# Reading a Two-Helix Interface One Substitution at a Time

The target was a putative Fe-Mo cluster-binding protein of the NifX family from Rhizomicrobium, possibly only one domain of the full protein.

Target: MKFAVASEDFQSISGHAGHAARFLVYEAEAGEHPVEIARIDLNEEQTVHNFKGGAHPLDGVQVLIAGSAGGCFVEKMKERGITTVVAPNMAPATAVAAYMLGILAPLTEAGACSCSHEH

Starting binder: GSEAERRRARRLRRMIIRLERLIEYIERSGDSPDRASELAFLRQALRRLRAELARLMIRMRRDEQSQ

Folding the sequences together gives this model.
Amino acid sequence: MKFAVASEDFQSISGHAGHAARFLVYEAEAGEHPVEIARIDLNEEQTVHNFKGGAHPLDGVQVLIAGSAGGCFVEKMKERGITTVVAPNMAPATAVAAYMLGILAPLTEAGACSCSHEH
Amino acid sequence: GSEAERRRARRLRRMIIRLERLIEYIERSGDSPDRASELAFLRQALRRLRAELARLMIRMRRDEQSQ
């Protein structure tokens, strides 16, 4: 399973997922420590906030972890088949491991932001 | 279900063991700037999982005694 973690400094989890340009990419299997396998640098037009459509560099992951994310971001990721997770203060690898353990819940679990409703 | 309760108990036990191992790994690692907040979150999650398993085990014992 592949994860993108929003990280402006490539060391800590960043907030504001829709405007994030930098991501750490992890691969994780149940019972194993996550492994960083890539880094993504988006240009300004490729941030999820600004992106106009088509194939996206983030399309290779199943889960995206950020310090914060708005409802519009969550909906855009859902349309791409990507689950959004907000993590508390923790290292990127620790957040991936916590998700694999089932102790971090997706944002859509408790109800979506009212910014954009689906029908 | 008694079968559903047994499956849930096995899942909770696996989660607890894996969470204990993650906590031990972080405790030994010592150089993360987020170490204190990580451990606080993970230890709280461990307490919740242990309490859930204990409640489930009590329910399963009561059901067996009602046979």

None of the binders described here was ever made or tested; the structures, like the effects on binding, are computer predictions.

The modelled site on the target combined a helix carrying T94, A97, A98 and L101 with loops contributing Q11, H33, N89, M90, A91, G102, I103 and L104. Much of this surface was nonpolar, but the exposed backbone around N89 and A91 and the hydroxyl of T94 offered polar partners.

The binder was a small helical protein that met this site with two helices. From helix 1, R18, L19 and L22 lay against the target's L101, with L19 also reaching I103 and L22 reaching A97, while Y25 rested on H33. From helix 2, D34 contacted N89 and M90, F41 sat against M90 and L104, and A45 met I103. S37 hydrogen-bonded to the backbone of N89. E38 touched M90 and T94 and hydrogen-bonded to both the backbone of A91 and T94.

Each trial below changed one binder residue in the current lead, meaning the best-predicted design up to that point.

## Trial 1: A45R

Scoring A45R suggested much poorer binding to the target. In helix 2 of the starting design, the small A45 sat against the target's I103. With arginine there, the model no longer gave a reliable placement of the binder, so no new contacts can be read. A likely reason is that a long, charged side chain was a poor substitute for a small nonpolar one beside isoleucine. The starting design remained the current lead.

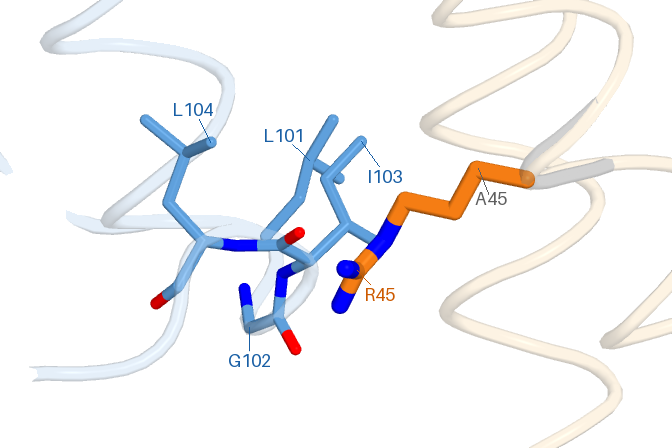
Close-up of A45R laid onto the earlier design's pose, with the old side chain in gray, the new one in orange and the target's L101, G102, I103 and L104 in blue. Dashes in these pictures mark polar contacts in a single prediction; the discussion ignores those that don't recur across predictions.

## Trial 2: M15I

On the matter of M15I, predicted binding was essentially unaffected. M15, in helix 1, made only light contact with the target's L101, G102 and I103. Isoleucine kept the light contacts with L101 and I103 but not the one with G102. Both side chains are nonpolar, which probably explains why the exchange mattered so little. The lead did not change.

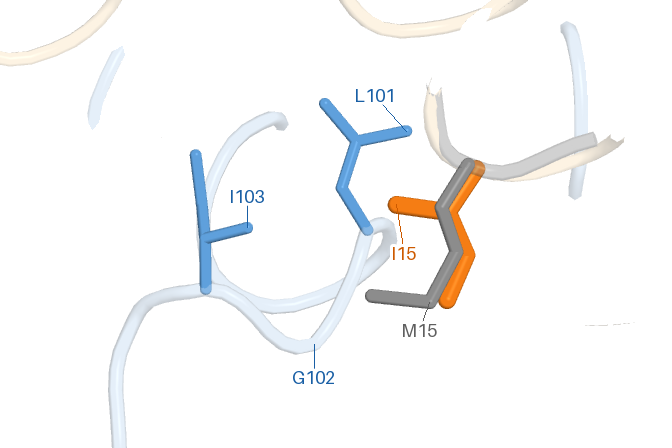
Close-up of M15I beside the target's L101, G102 and I103.

## Trial 3: Y25F

With Y25F, the binder appeared, in the model, to bind the target about as tightly as before. Y25, in helix 1, rested against the target's H33, and phenylalanine did the same. The substitution removed a hydroxyl but kept the aromatic ring, so the hydroxyl probably contributed little here. The starting design stayed in place as the lead.

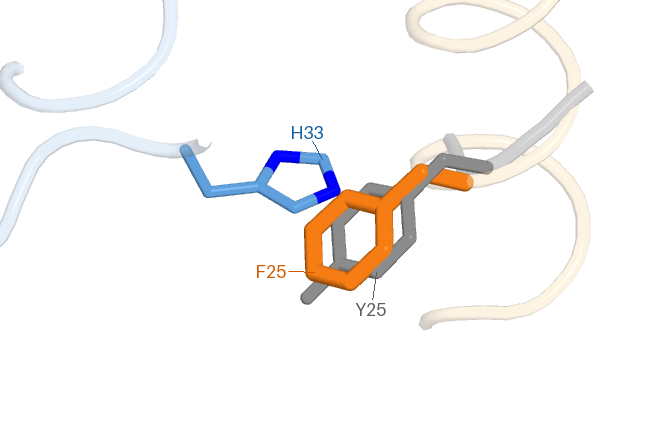
Close-up of Y25F beside the target's H33.

## Trial 4: M15Y

With M15Y, the binder was expected to bind less tightly. Where M15 had made light contact with the target's L101, G102 and I103, tyrosine pressed more firmly on L101 alone. The binder's R18 also picked up a contact with the target's G31. More contact at L101 therefore did not bring better predicted binding. Tyrosine's bulk may have fitted poorly, but the contacts do not settle the matter. The substitution was not carried forward.

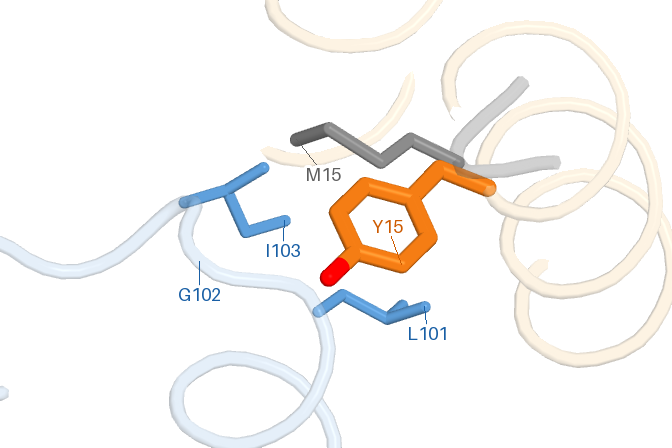
Close-up of M15Y beside the target's L101, G102 and I103.

## Trial 5: Y25T

Scoring Y25T suggested nearly unchanged binding to the target. Threonine is much smaller than tyrosine and has no ring, and the steady contact with the target's H33 disappeared. Since that loss had no clear predicted cost, the contact was probably worth little in this design. The current lead was still the starting binder.

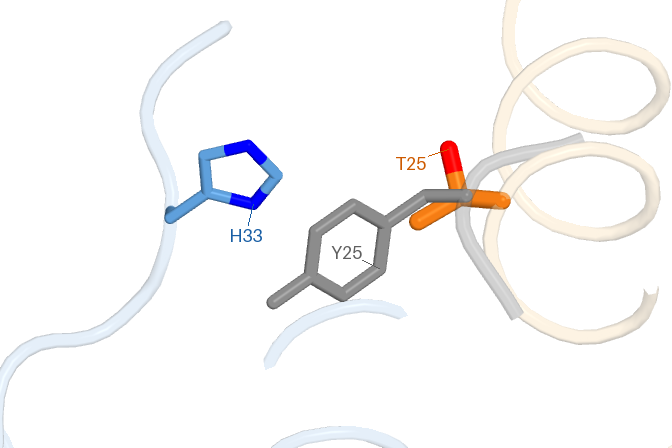
Close-up of Y25T beside the target's H33.

## Trial 6: E38H

On the matter of E38H, predicted binding suffered badly. In the lead, E38 in helix 2 touched the target's M90 and T94 and hydrogen-bonded to T94 and to the backbone of A91. With histidine, the model found no dependable arrangement of the two proteins. Histidine lacks glutamate's negatively charged carboxylate, and losing that group is a plausible cause. The lead kept E38.

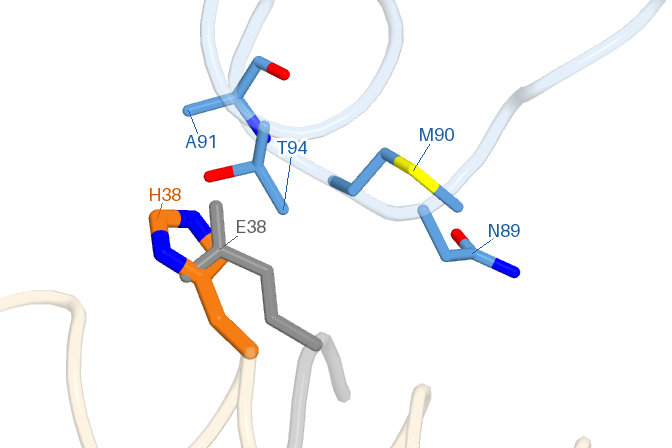
Close-up of E38H beside the target's N89, M90, A91 and T94.

## Trial 7: R18G

With R18G, the binder appeared, in the model, to bind the target more tightly. R18, in helix 1, had lain against the target's L101; glycine, with no side chain, made only slight contact there. The prediction thus improved as contact was lost. One inference is that a long, charged side chain was a poor match for a leucine. R18G was carried forward, and the new lead had G18.

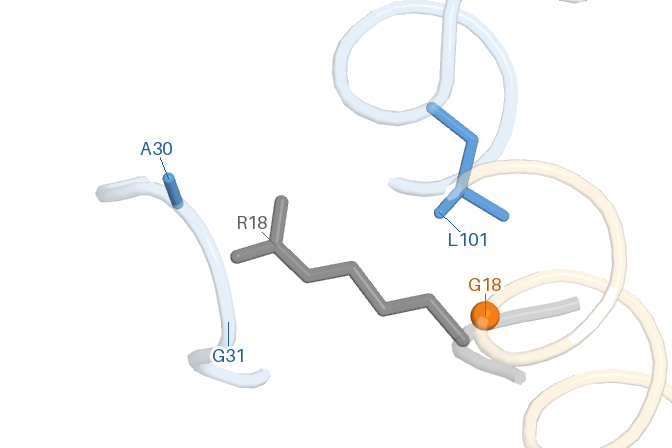
Close-up of R18G near the target's A30, G31 and L101.

## Trial 8: L49F

With L49F, the binder was expected to bind less tightly than the G18 lead. L49, in helix 2, only grazed the target's I103, whereas phenylalanine made fuller contact with it. Elsewhere, the binder's M15 lost its contact with the target's G102. The larger ring may have disturbed the fit nearby, though these contacts alone cannot prove it. The lead kept L49.

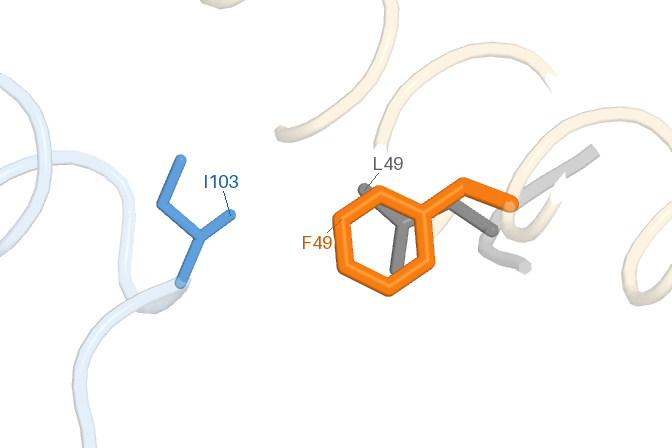
Close-up of L49F beside the target's I103.

## Trial 9: Y25T

Scoring Y25T suggested about the same binding to the target, this time in the lead carrying G18. Tyrosine again rested on the target's H33, and threonine again had no lasting contact with the target. The repeat matched the earlier result despite the change at position 18, which strengthens the inference that the H33 contact added little. The lead was unchanged.

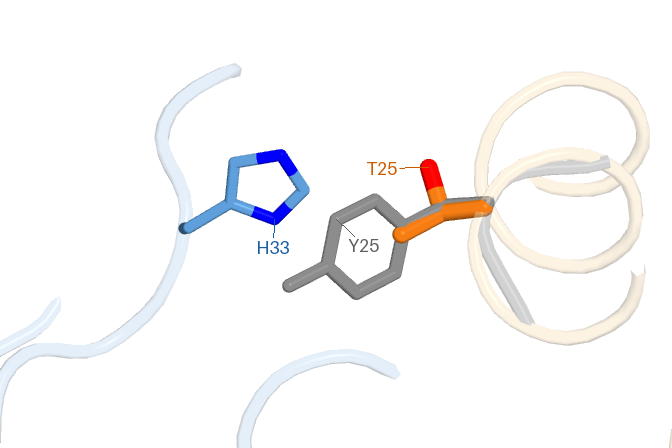
Close-up of Y25T near the target's H33, with the old binder laid onto the new pose.

## Trial 10: Y25E

On the matter of Y25E, predicted binding was largely unaffected. The new side chain replaced tyrosine's contact on the target's H33 with a hydrogen bond to the same residue. Glutamate and histidine are a reasonable polar pair, yet the bond brought no clear predicted gain. Perhaps it did no more than make up for the lost tyrosine. Y25 remained in the lead.

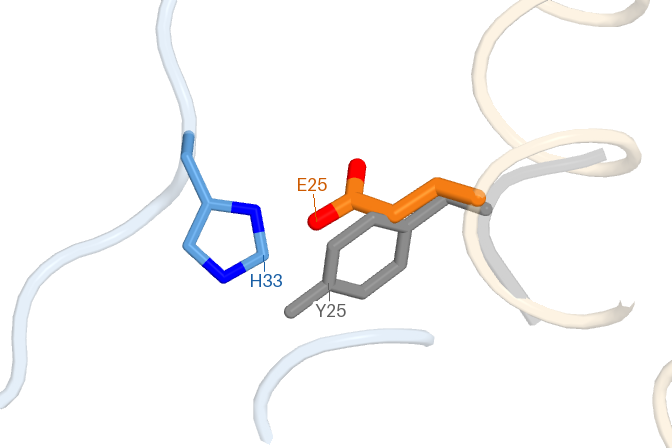
Close-up of Y25E beside the target's H33.

## Trial 11: Y25Q

With Y25Q, the binder appeared, in the model, to bind the target about as tightly as the lead did. Glutamine, polar but uncharged, made only faint contact with the target's H33, where tyrosine had rested more fully. The result fits the earlier ones at this position: neither a ring nor a charge seemed to be needed. The substitution was not carried forward.

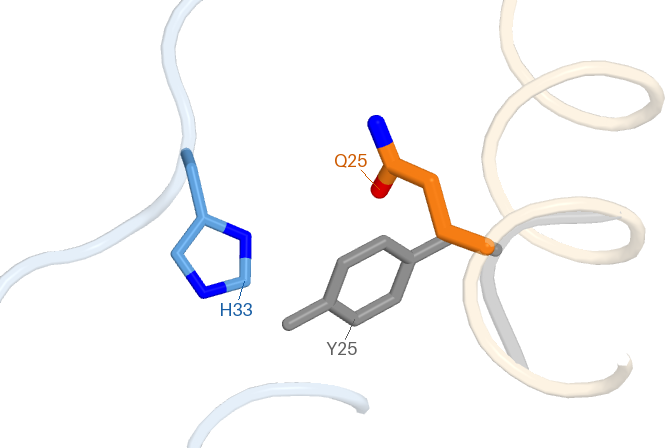
Close-up of Y25Q beside the target's H33.

## Trial 12: E38D

With E38D, the binder was expected to bind more tightly. Aspartate kept every contact glutamate had made: it touched the target's M90 and T94 and hydrogen-bonded to T94 and to the backbone of A91. Nearby, the binder's D34 moved from M90 to A91, and S37 lost its hydrogen bond to the backbone of N89. Aspartate carries the same charge on a shorter side chain, which may have suited the site better, but the contacts do not show where the gain came from. The new lead carried G18 and D38.

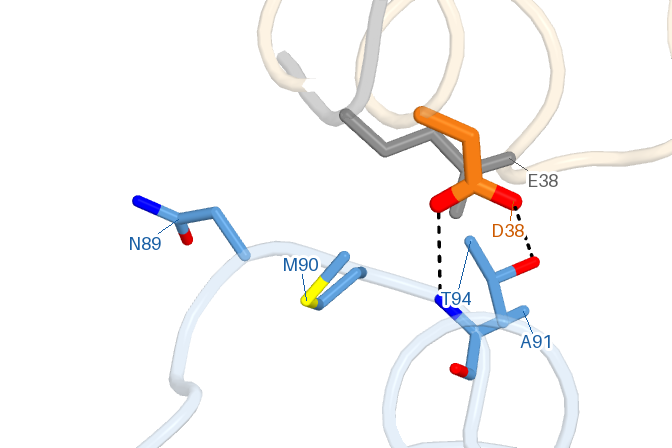
Close-up of E38D beside the target's N89, M90, A91 and T94.

## Trial 13: S37N

Scoring S37N suggested little or no change in binding to the target. In the current lead, S37 in helix 2 only brushed the target's N89. The larger asparagine made fuller contact, but no hydrogen bond appeared. Both side chains are polar and uncharged, so the extra contact may simply have been worth little. S37 stayed in the lead.

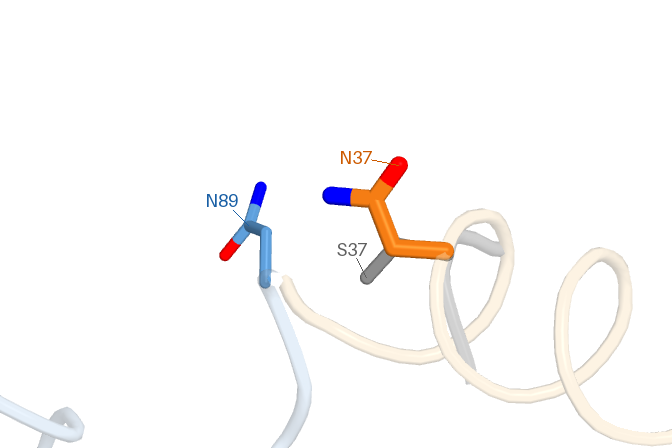
Close-up of S37N beside the target's N89.

## Trial 14: D38T

On the matter of D38T, predicted binding suffered severely. Threonine still touched the target's M90 and T94, but both of aspartate's hydrogen bonds, to T94 and to the backbone of A91, were gone. The binder's D34 regained its contact with M90, and S37 regained its hydrogen bond to the backbone of N89, yet these did not make up the difference. The loss of the charged group and its hydrogen bonds is the likeliest explanation. The lead kept D38.

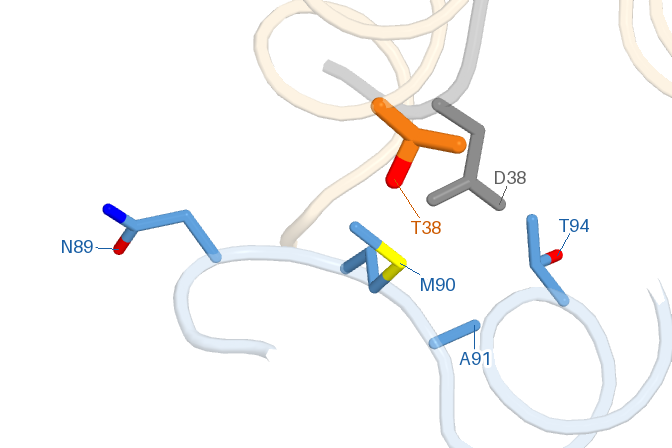
Close-up of D38T beside the target's N89, M90, A91 and T94.

## Trial 15: I26Q

With I26Q, the binder appeared, in the model, to bind the target less tightly. I26, in helix 1, made only slight contact with the target's T94. Glutamine formed a hydrogen bond to T94, and the binder's L42 gained a contact with the same residue. The prediction worsened even so. Giving up a nonpolar side chain may have cost more than the new bond returned, although the listed contacts do not show this directly. I26 was retained.

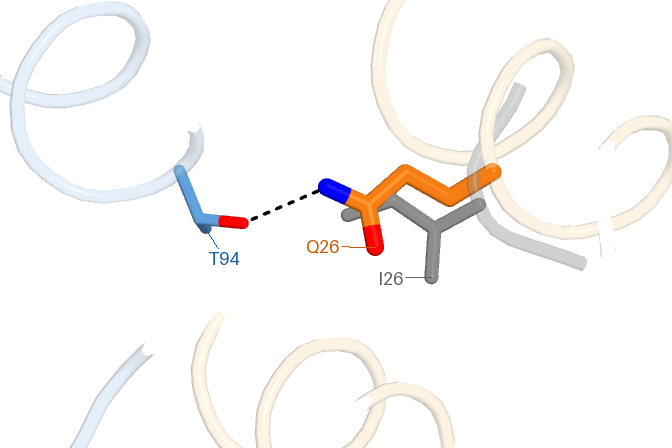
Close-up of I26Q beside the target's T94.

## Trial 16: A45G

With A45G, the binder was expected to bind less tightly. A45 had only a light touch on the target's I103 in this lead, and glycine had no steady contact with the target at all. The binder's D34 gained a contact with M90, without rescuing the prediction. Glycine also tends to make helices less stable, so losing alanine's methyl group may have hurt in two ways. The lead kept A45.

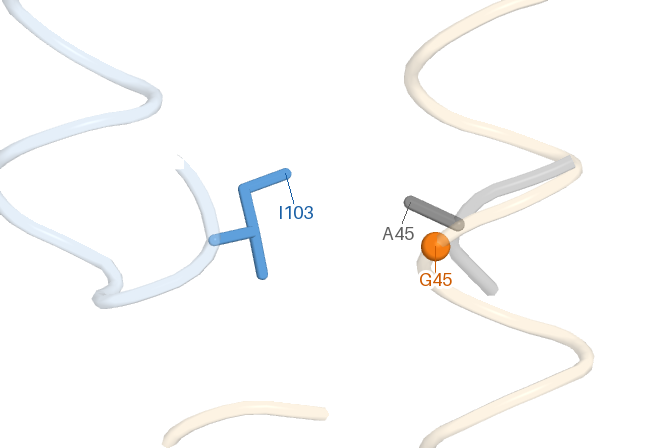
Close-up of A45G near the target's I103.

## Trial 17: L19F

Scoring L19F suggested far poorer binding to the target. L19, in helix 1, sat against the target's L101 and I103. With phenylalanine, the model gave no trustworthy placement of the binder. Both side chains are nonpolar, so polarity is unlikely to be the cause; the ring's greater bulk is a more reasonable suspect. L19 remained in the lead.

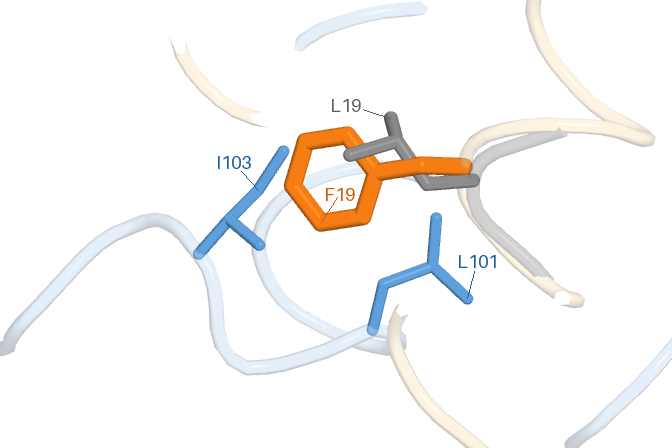
Close-up of L19F laid onto the earlier design's pose, near the target's L101 and I103.

## Trial 18: D38N

On the matter of D38N, predicted binding suffered greatly. Asparagine is almost the same size as aspartate but has no negative charge. Aspartate's contacts with the target's M90 and T94, and its hydrogen bonds to T94 and the backbone of A91, could not be traced in the variant, because the model settled on no convincing pose. With size nearly constant, the missing charge is the likeliest reason. D38 stayed.

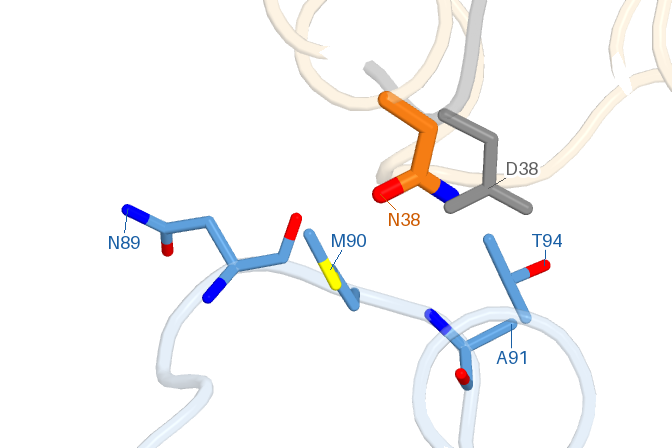
Close-up of D38N beside the target's N89, M90, A91 and T94.

## Trial 19: L19T

With L19T, the binder appeared, in the model, to bind the target more tightly. Threonine made only light contact with the target's L101 and I103, where leucine had sat firmly against both. Elsewhere, the binder's D34 gained a contact with M90, S37 regained its hydrogen bond to the backbone of N89, and A45 met I103 more fully. A smaller side chain at position 19 may have let the rest of the interface settle more favorably. The substitution was carried forward.

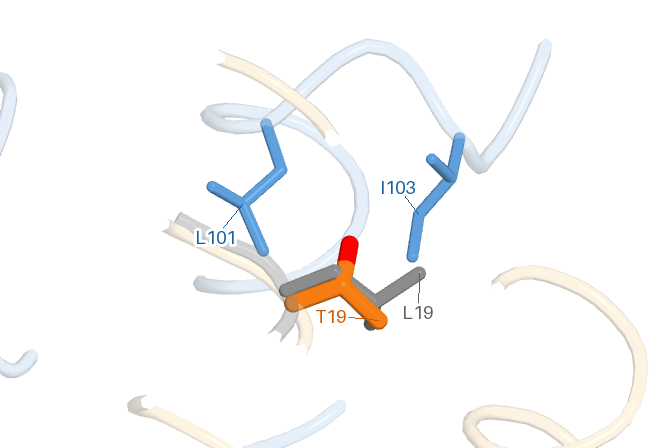
Close-up of L19T beside the target's L101 and I103.

## The Final Design

The last lead was also the best overall. It combined R18G, E38D and L19T, and was predicted to bind far better than the starting binder.

Final binder: GSEAERRRARRLRRMIIGTERLIEYIERSGDSPDRASDLAFLRQALRRLRAELARLMIRMRRDEQSQ

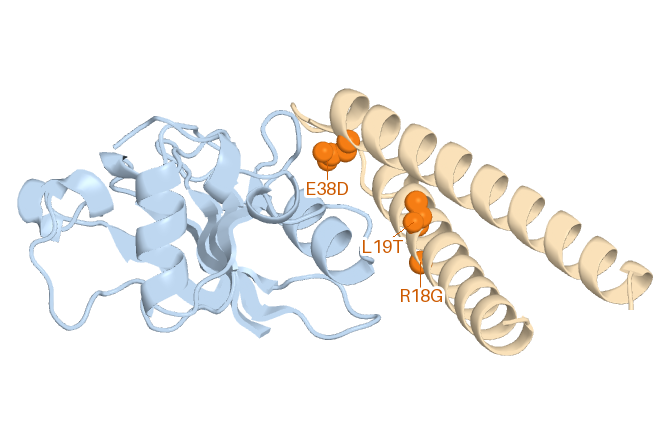
The whole final complex, with the target in pale blue, the binder in pale orange and the side chains changed by R18G, L19T and E38D as orange spheres, at a site that includes the target's A91, T94 and L101.

## What This Target Wants from a Binder

The predictions favor a short acidic side chain at position 38 above all. Aspartate was preferred to glutamate, while histidine, threonine and asparagine were all strongly disfavored. In the final model, D38 hydrogen-bonded to the target's T94 and to the backbone of A91. A negative charge there appears hard to replace.

Near the target's L101 and I103, the predictions favor restraint. Glycine was preferred to arginine at position 18, and threonine to leucine at 19, where phenylalanine did badly. At 45, alanine was better than either glycine or arginine, which points to a small nonpolar side chain against I103. Enlarging M15 to tyrosine or L49 to phenylalanine also lowered the predictions despite firmer contact with the target, so more contact is not a goal in itself.

Some positions were forgiving. Y25 could become phenylalanine, threonine, glutamate or glutamine with little predicted effect, so its contact with H33 is a weak place to look for gains. M15I and S37N also made little difference. At 26, isoleucine was favored over glutamine, even though glutamine hydrogen-bonded to T94.

L22, against the target's A97 and L101, and F41, against M90, I103 and L104, formed much of the final nonpolar contact. Neither was varied, nor was D34, which touched M90 and A91, so their importance is inferred from the model alone. The sensible course is to keep them, hold the acid at 38, and avoid bulk or charge where the helices meet L101 and I103.